Q: What are the starting molecules, and how does the binder sit?

The target is an anti-sigma factor antagonist: MAEQPAPREQLTATVTVHATVAHLHLSGELDMDTVPDVEAAVRTAFLGHPRIIIIEASALSFCDCAGLGALLRASRRITDTGGVFHLENPSPRLVRLAALTGTSAALGLAAPLSPPRQEPRVDAPAIGAGR

The binder is a nanobody, numbered sequentially along its chain: QVQLQESGGGLVQAGGSLRLSCAASGNRADFDLMGWYRQAPGKEREFVAAISVTGRAAYADSVKGRFTISRDNAKNTVYLQMNSLKPEDTAVYYCASRLTKYWGQGTQVTVSS

The two are predicted to dock like this:
Amino acid sequence: MAEQPAPREQLTATVTVHATVAHLHLSGELDMDTVPDVEAAVRTAFLGHPRIIIIEASALSFCDCAGLGALLRASRRITDTGGVFHLENPSPRLVRLAALTGTSAALGLAAPLSPPRQEPRVDAPAIGAGR
Amino acid sequence: QVQLQESGGGLVQAGGSLRLSCAASGNRADFDLMGWYRQAPGKEREFVAAISVTGRAAYADSVKGRFTISRDNAKNTVYLQMNSLKPEDTAVYYCASRLTKYWGQGTQVTVSS
């Protein structure tokens, strides 16, 4: 028989859907142990066939690379349907993690404000799209 | 603190076109996700289109292929080009920033048959 799992770090996700916008309010810590809770909330949001997923992160106290991965999977899922993903009120640490991993756009965040003094502003060729 | 001003509404014949504008002022971060909603008499406000700061757009099924949302980040202005208008598109159109948090006063669009 399976042993009782170790106490989990707390994460709560509240899903609200209005006019094809699904708003997921996350509270607590998002890491490997709590990724399943976010993914369950995302599955619930998709029952409503949303065009937009908004994740409200103002109460999200921690997010590591596993947590970022869950957010990115949610983003890919909605963008694959022609929709939009947006992360609201992310902590400065989460914004920096997205910038360092090159995932800001996938989360609906503006490009990092870094001063790209060395590179002139150009329409870059599809470097990220070249495989 | 965020202010949204719609313009461009009016009366148009079915099959015609209108272009709505929404000028935004206030905290820059509040403009990363902007969009349009509409409310017909006796109905709930419904999603029309949204556009992210990166230019990715989403549309309600009822307007996809007929409406185009675009933005000018330098002007903090969002546009809704509405083509092939139908009487069912008659509504008050609201600009929204952060989609459900900040709203303009609305602009009436009336499509006559």

A: All structures and binding effects here are computed, and none is measured. The nanobody covers target strands and neighbouring loops. In CDR1, D32 and L33 rest on target H86, with L33 also reaching I54. In CDR2, V53 meets target A110, T54 meets A105, R56 meets T79 and V84, and A58 meets G83 and V84. In CDR3, R98 pairs with target E88 and N89, while L99 lies against target I52 and I54. From the framework, F47 contacts target R51 and I52, and D61 forms a salt bridge with that same R51.

Q: What does D32R/S52D do to the binder?

A: D32 starts against target H86, while S52 in CDR2 only grazes target V84. The mutant scores above the starting design and becomes the reference. R32 lies against target L109 and hydrogen-bonds to its backbone, and D52 settles onto target V84. Binder V53 gains target G108 and A111, and T54 gains P112, though R56 loses V84 and L99 loses I52. Arginine's reach may help secure the target loop, but neither mutation can be credited alone.

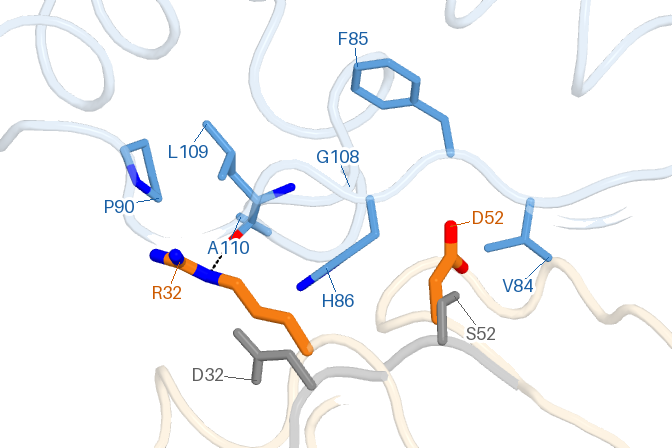
D32R/S52D is shown with old side chains in gray, new ones in orange, and target residues, including V84, H86 and L109, in blue. Here and below, any dashes link polar atoms that lie close in one sampled model; the text counts only contacts that most of the models share.

Q: What about A57L/A58W in CDR2?

A: A57 has only glancing contact with target G82 and V84, and A58 now sits against target R51 and V84. Predicted affinity decreases sharply, and no reliable binding arrangement emerges. The larger side chains may not fit where the alanines do.

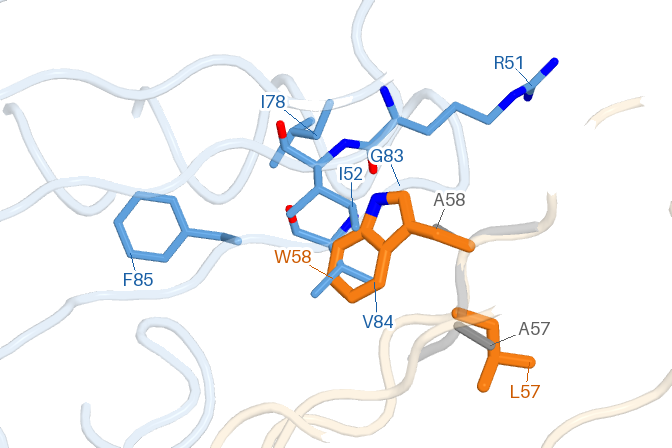
A57L/A58W is overlaid on the reference pose near target R51, I52 and V84.

Q: And changing only position 57, with A57I?

A: This replaces the methyl group skimming target G82 and V84 with a branched side chain. It is predicted to be severely damaging, leaving the binder's placement uncertain. Both mutants that enlarge this position fare badly, suggesting limited room or a loop shape that depends on alanine.

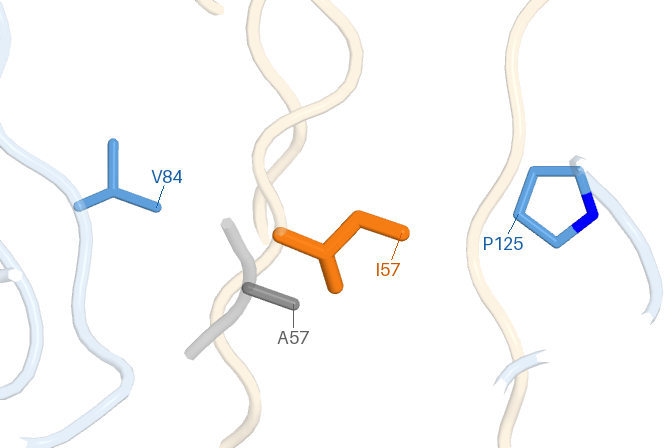
A57I is shown with target V84 and P125.

Q: How does L33I fare?

A: In the reference, L33 leans on target H86, a strand residue. The mutant scores far below the reference and cannot be placed with confidence. Isoleucine matches leucine in size but branches nearer the backbone, so shape probably matters here beyond simple hydrophobicity.

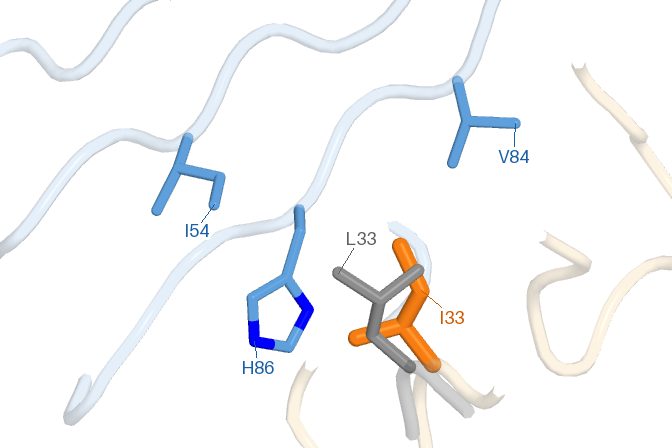
L33I appears beside target I54, V84 and H86.

Q: What happens with R32Y/V53K?

A: Both original residues hold the same target loop, R32 at L109 and V53 at G108, A110 and A111. The pair is predicted to be strongly deleterious, with no dependable pose. Tyrosine may fail to reproduce arginine's backbone hydrogen bond, or lysine may bring a charge into a small nonpolar contact.

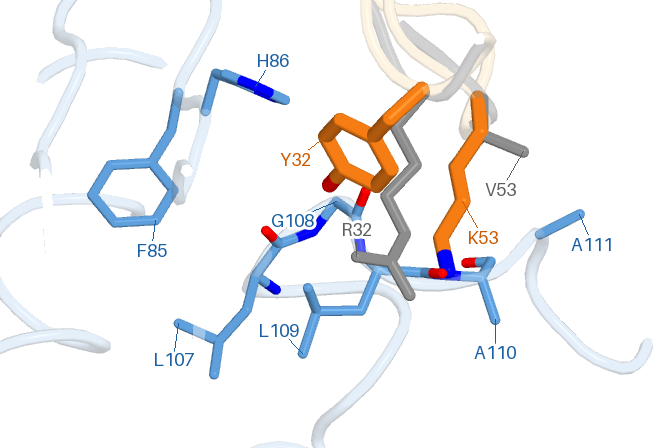
R32Y/V53K is laid onto the reference pose by target G108, L109, A110 and A111.

Q: Suppose CDR1 gets smaller side chains, with R32G/L33A?

A: These mutations trim away the groups touching target L109 and H86. Predicted affinity decreases steeply, and the modelled complex is too uncertain to interpret. Lost contact surface is a plausible cause, as is extra loop flexibility from glycine.

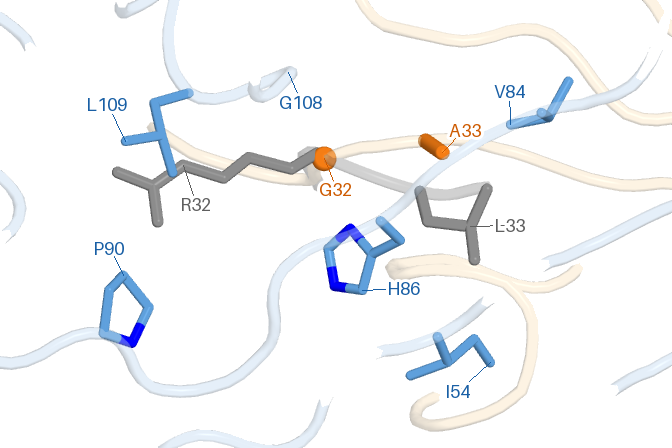
R32G/L33A is shown with target I54, H86 and L109.

Q: What is the effect of R56I/A58M?

A: R56 lies against target T79 and hydrogen-bonds to the backbone of target A105, while A58 contacts target R51 and V84. This mutant scores far below the reference, without a trustworthy pose. Isoleucine's side chain cannot donate that hydrogen bond, and methionine may crowd the alanine site, so either could be responsible.

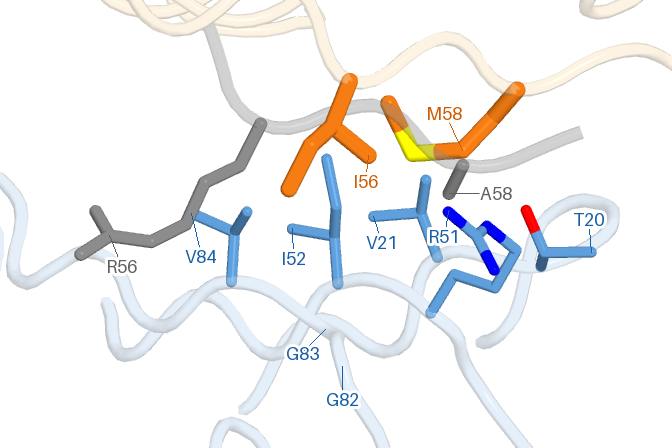
R56I/A58M appears with target R51, I52 and V84.

Q: And L33Y/V53S?

A: L33 contacts target H86, and V53 nestles against target G108, A110 and A111. The combination is predicted to be highly damaging, and no clear binding mode results. Tyrosine may be too bulky for the strand surface, while serine may offer the loop too little nonpolar surface.

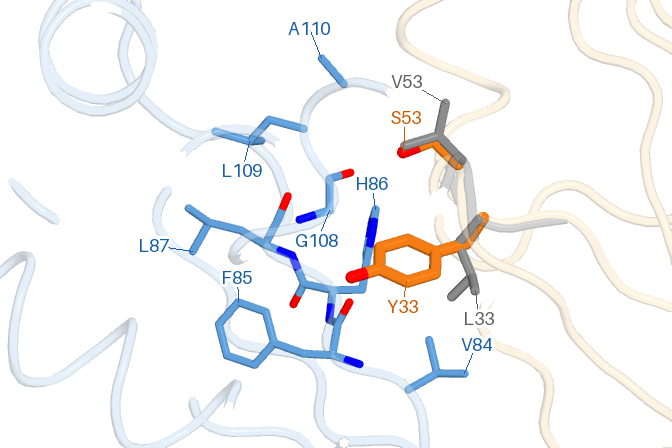
L33Y/V53S is superimposed on the reference pose near target H86, G108 and A110.

Q: What does T54K do?

A: T54 in CDR2 touches target A105, in a helix, and P112, in a loop. There is a large decrease in predicted affinity, and the binder's position is unresolved. A long, charged lysine probably suits this nonpolar spot less well than compact threonine.

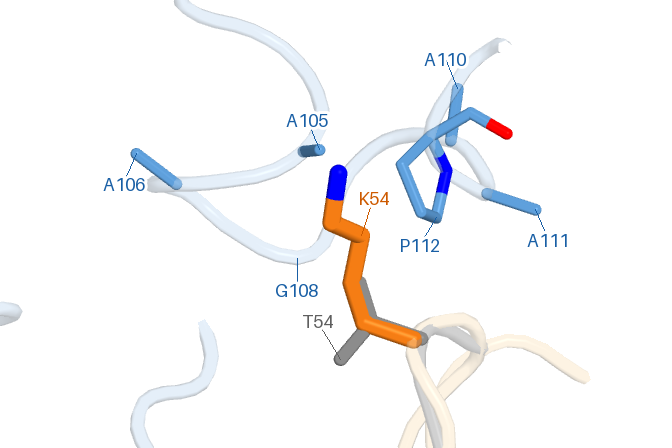
T54K is overlaid on the reference pose beside target A105, A106 and P112.

Q: Turning to CDR3, what about R98G?

A: R98 rests against target E88, forms a salt bridge with it and hydrogen-bonds to target N89. Removing its side chain is predicted to be beneficial, so the reference now carries D32R/S52D/R98G. G98 only brushes target I54, H86 and E88. The pose shifts, and binder K101 takes over both polar interactions, while L99 loses contact with target V21. Glycine may give CDR3 the room or flexibility to settle while a neighbour supplies the charge.

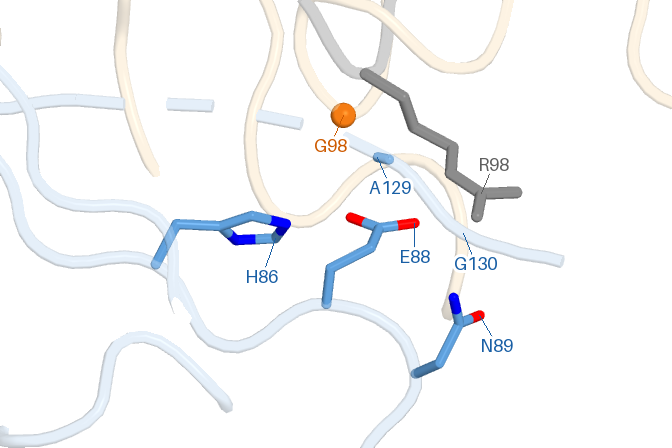
R98G is shown with target H86, E88 and N89.

Q: How does L33H do on that background?

A: L33 now touches both I54 and H86 on the target. Histidine is predicted to be strongly deleterious and yields no convincing pose. Its flat, polar ring is probably a poor substitute, consistent with the preference for leucine's shape suggested by the other mutants here.

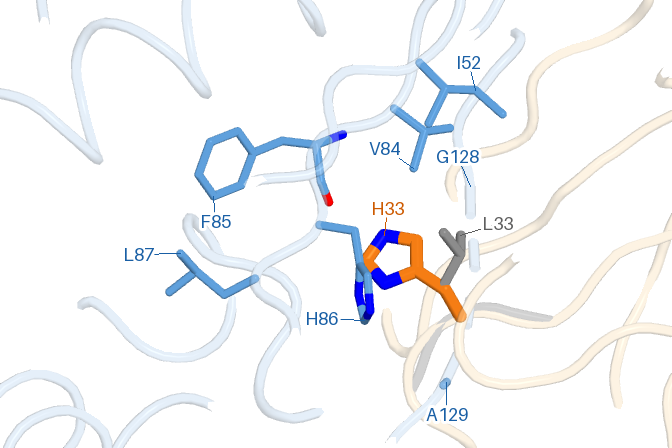
L33H is laid onto the reference pose near target I52, V84 and H86.

Q: What if position 98 changes again, with G98L?

A: G98 makes only faint contact with target I54, H86 and E88. The mutant scores below the reference, so glycine stays. L98 meets target V21 in a shifted pose. Binder R32 trades its hold on target L109 for a salt bridge with E88, and V53 loses target A111, although F47 gains target R51 and A50 gains target I52. As with arginine, bulk at position 98 may impose a less favorable seating.

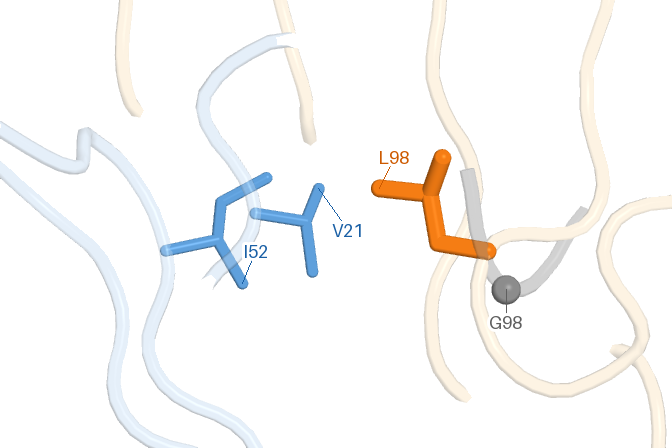
G98L is shown near target V21 and I52, with the earlier binder laid onto the new pose.

Q: What comes of R56W?

A: R56 still spans target T79 and the backbone of target A105. Predicted affinity decreases greatly, and new contacts cannot be assigned reliably. Tryptophan is also large, but its rigid ring probably cannot mimic arginine's flexible reach and hydrogen-bonding tip.

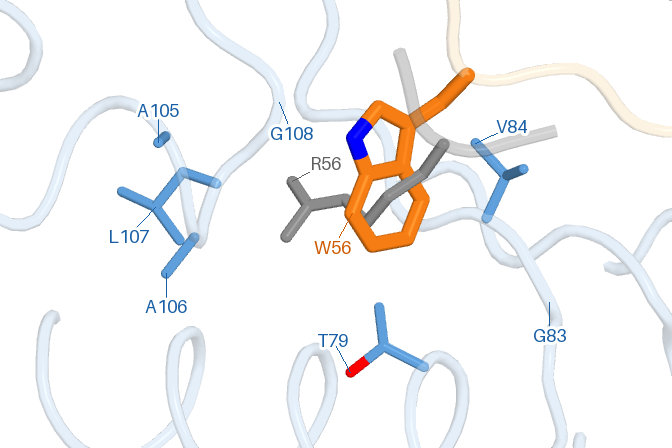
R56W appears among target T79, V84 and A105.

Q: And two asparagines, R32N/D52N?

A: R32 holds target L109 and its backbone, and D52 lies against target V84. The mutant scores far below the reference. N52 keeps the V84 contact, but N32 merely skims target H86, G108 and A110. As the binder moves, R56 gains target V84, while V53 loses target A111 and T54 loses target A105 and P112. Asparagine may be too short at position 32, though the lost charge at 52 could also matter.

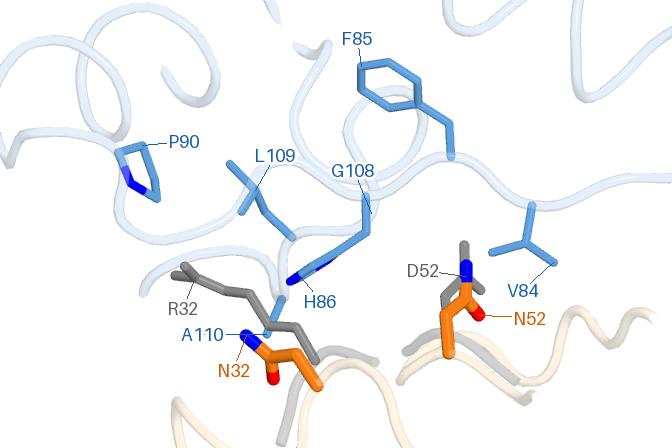
R32N/D52N is shown with target V84, H86 and L109.

Q: Does S97E make a difference?

A: S97 in CDR3 has no consistent contact with the target. The mutation is predicted to be deleterious. E97 finds no lasting partner either, but the pose shifts: binder R32 moves its backbone hydrogen bond from target L109 to L87 and gains contact with target H86. The effect seems indirect, perhaps acting through the shape of CDR3.

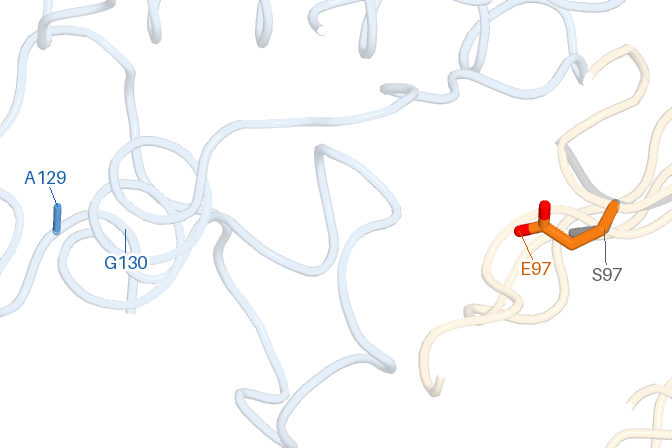
S97E is drawn with target A129 and G130.

Q: What about D30L/T100Q?

A: D30 in CDR1 sits near target E88, another negative charge, and T100 in CDR3 lightly touches target H23. The pair is predicted to be very damaging. The binder shifts, and neither new residue engages the target steadily. Removing a likely repulsion might be expected to help, and the contacts do not explain this result.

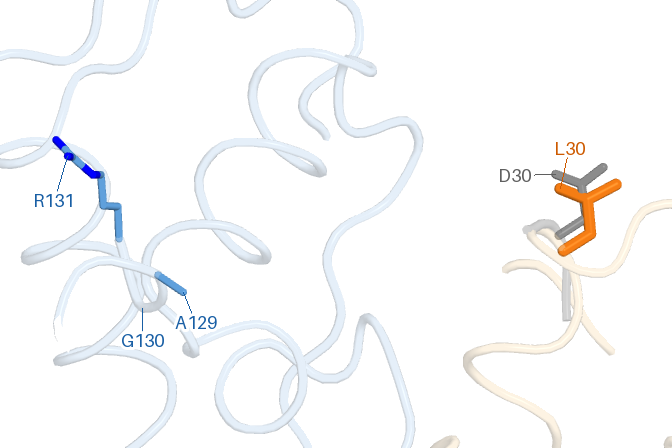
D30L is drawn with target A129, G130 and R131.

Q: How does R56G fare?

A: It removes the side chain that touches target T79 and bonds to the backbone of target A105. Predicted affinity decreases sharply. G56 only grazes target V84, the pose changes, and binder R32 loses its hydrogen bond to target L109. Together with the isoleucine and tryptophan mutants, this suggests that R56 helps position the wider interface.

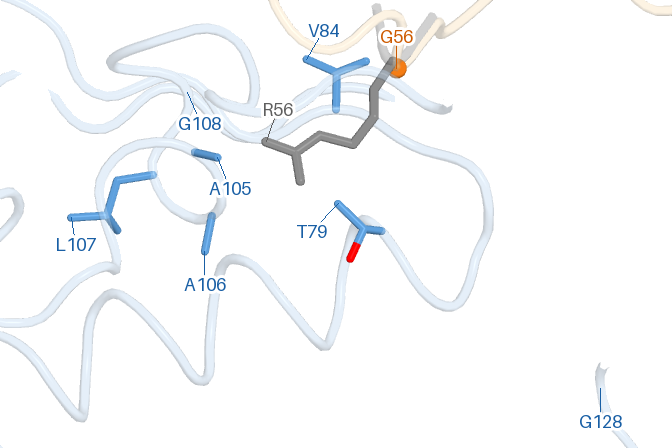
R56G is shown with target T79, V84 and A105.

Q: Which design is best overall?

A: The D32R/S52D/R98G mutant scores far above the starting design, with moderate confidence in its predicted interface.

Its sequence is: QVQLQESGGGLVQAGGSLRLSCAASGNRADFRLMGWYRQAPGKEREFVAAIDVTGRAAYADSVKGRFTISRDNAKNTVYLQMNSLKPEDTAVYYCASGLTKYWGQGTQVTVSS

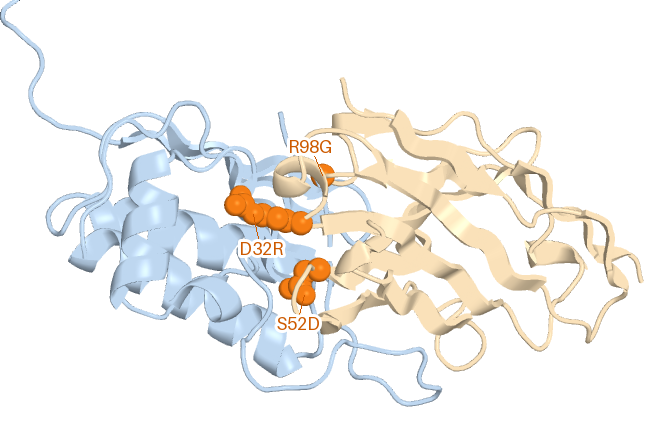
The whole complex shows the target in pale blue and the binder in pale orange, with orange spheres marking D32R/S52D/R98G.

Q: What does this target want from a binder?

A: The predictions favor nonpolar cover for the target's strands: binder L33 on I54 and H86, F47 on V21 and I52, and L99 on I54. They favor arginines at binder positions 32 and 56, reaching the backbone of target L109 and A105, and compact V53 and T54 against the target stretch from A105 to P112. Binder D52 on target V84 belongs to the favored combination, though its own contribution is never isolated.

Glycine is preferred at binder position 98, with K101 serving target E88 and N89. Binder D61 complements target R51, although it, like F47, L99 and K101, is supported only by modelled contacts. The predictions argue against replacing L33 or either arginine, adding bulk at 57 or 98, and introducing lysine at 54 or glutamate at 97. Larger residues at 58 and changes at 30, 53 and 100 also look unfavorable, but that evidence comes only from paired mutations.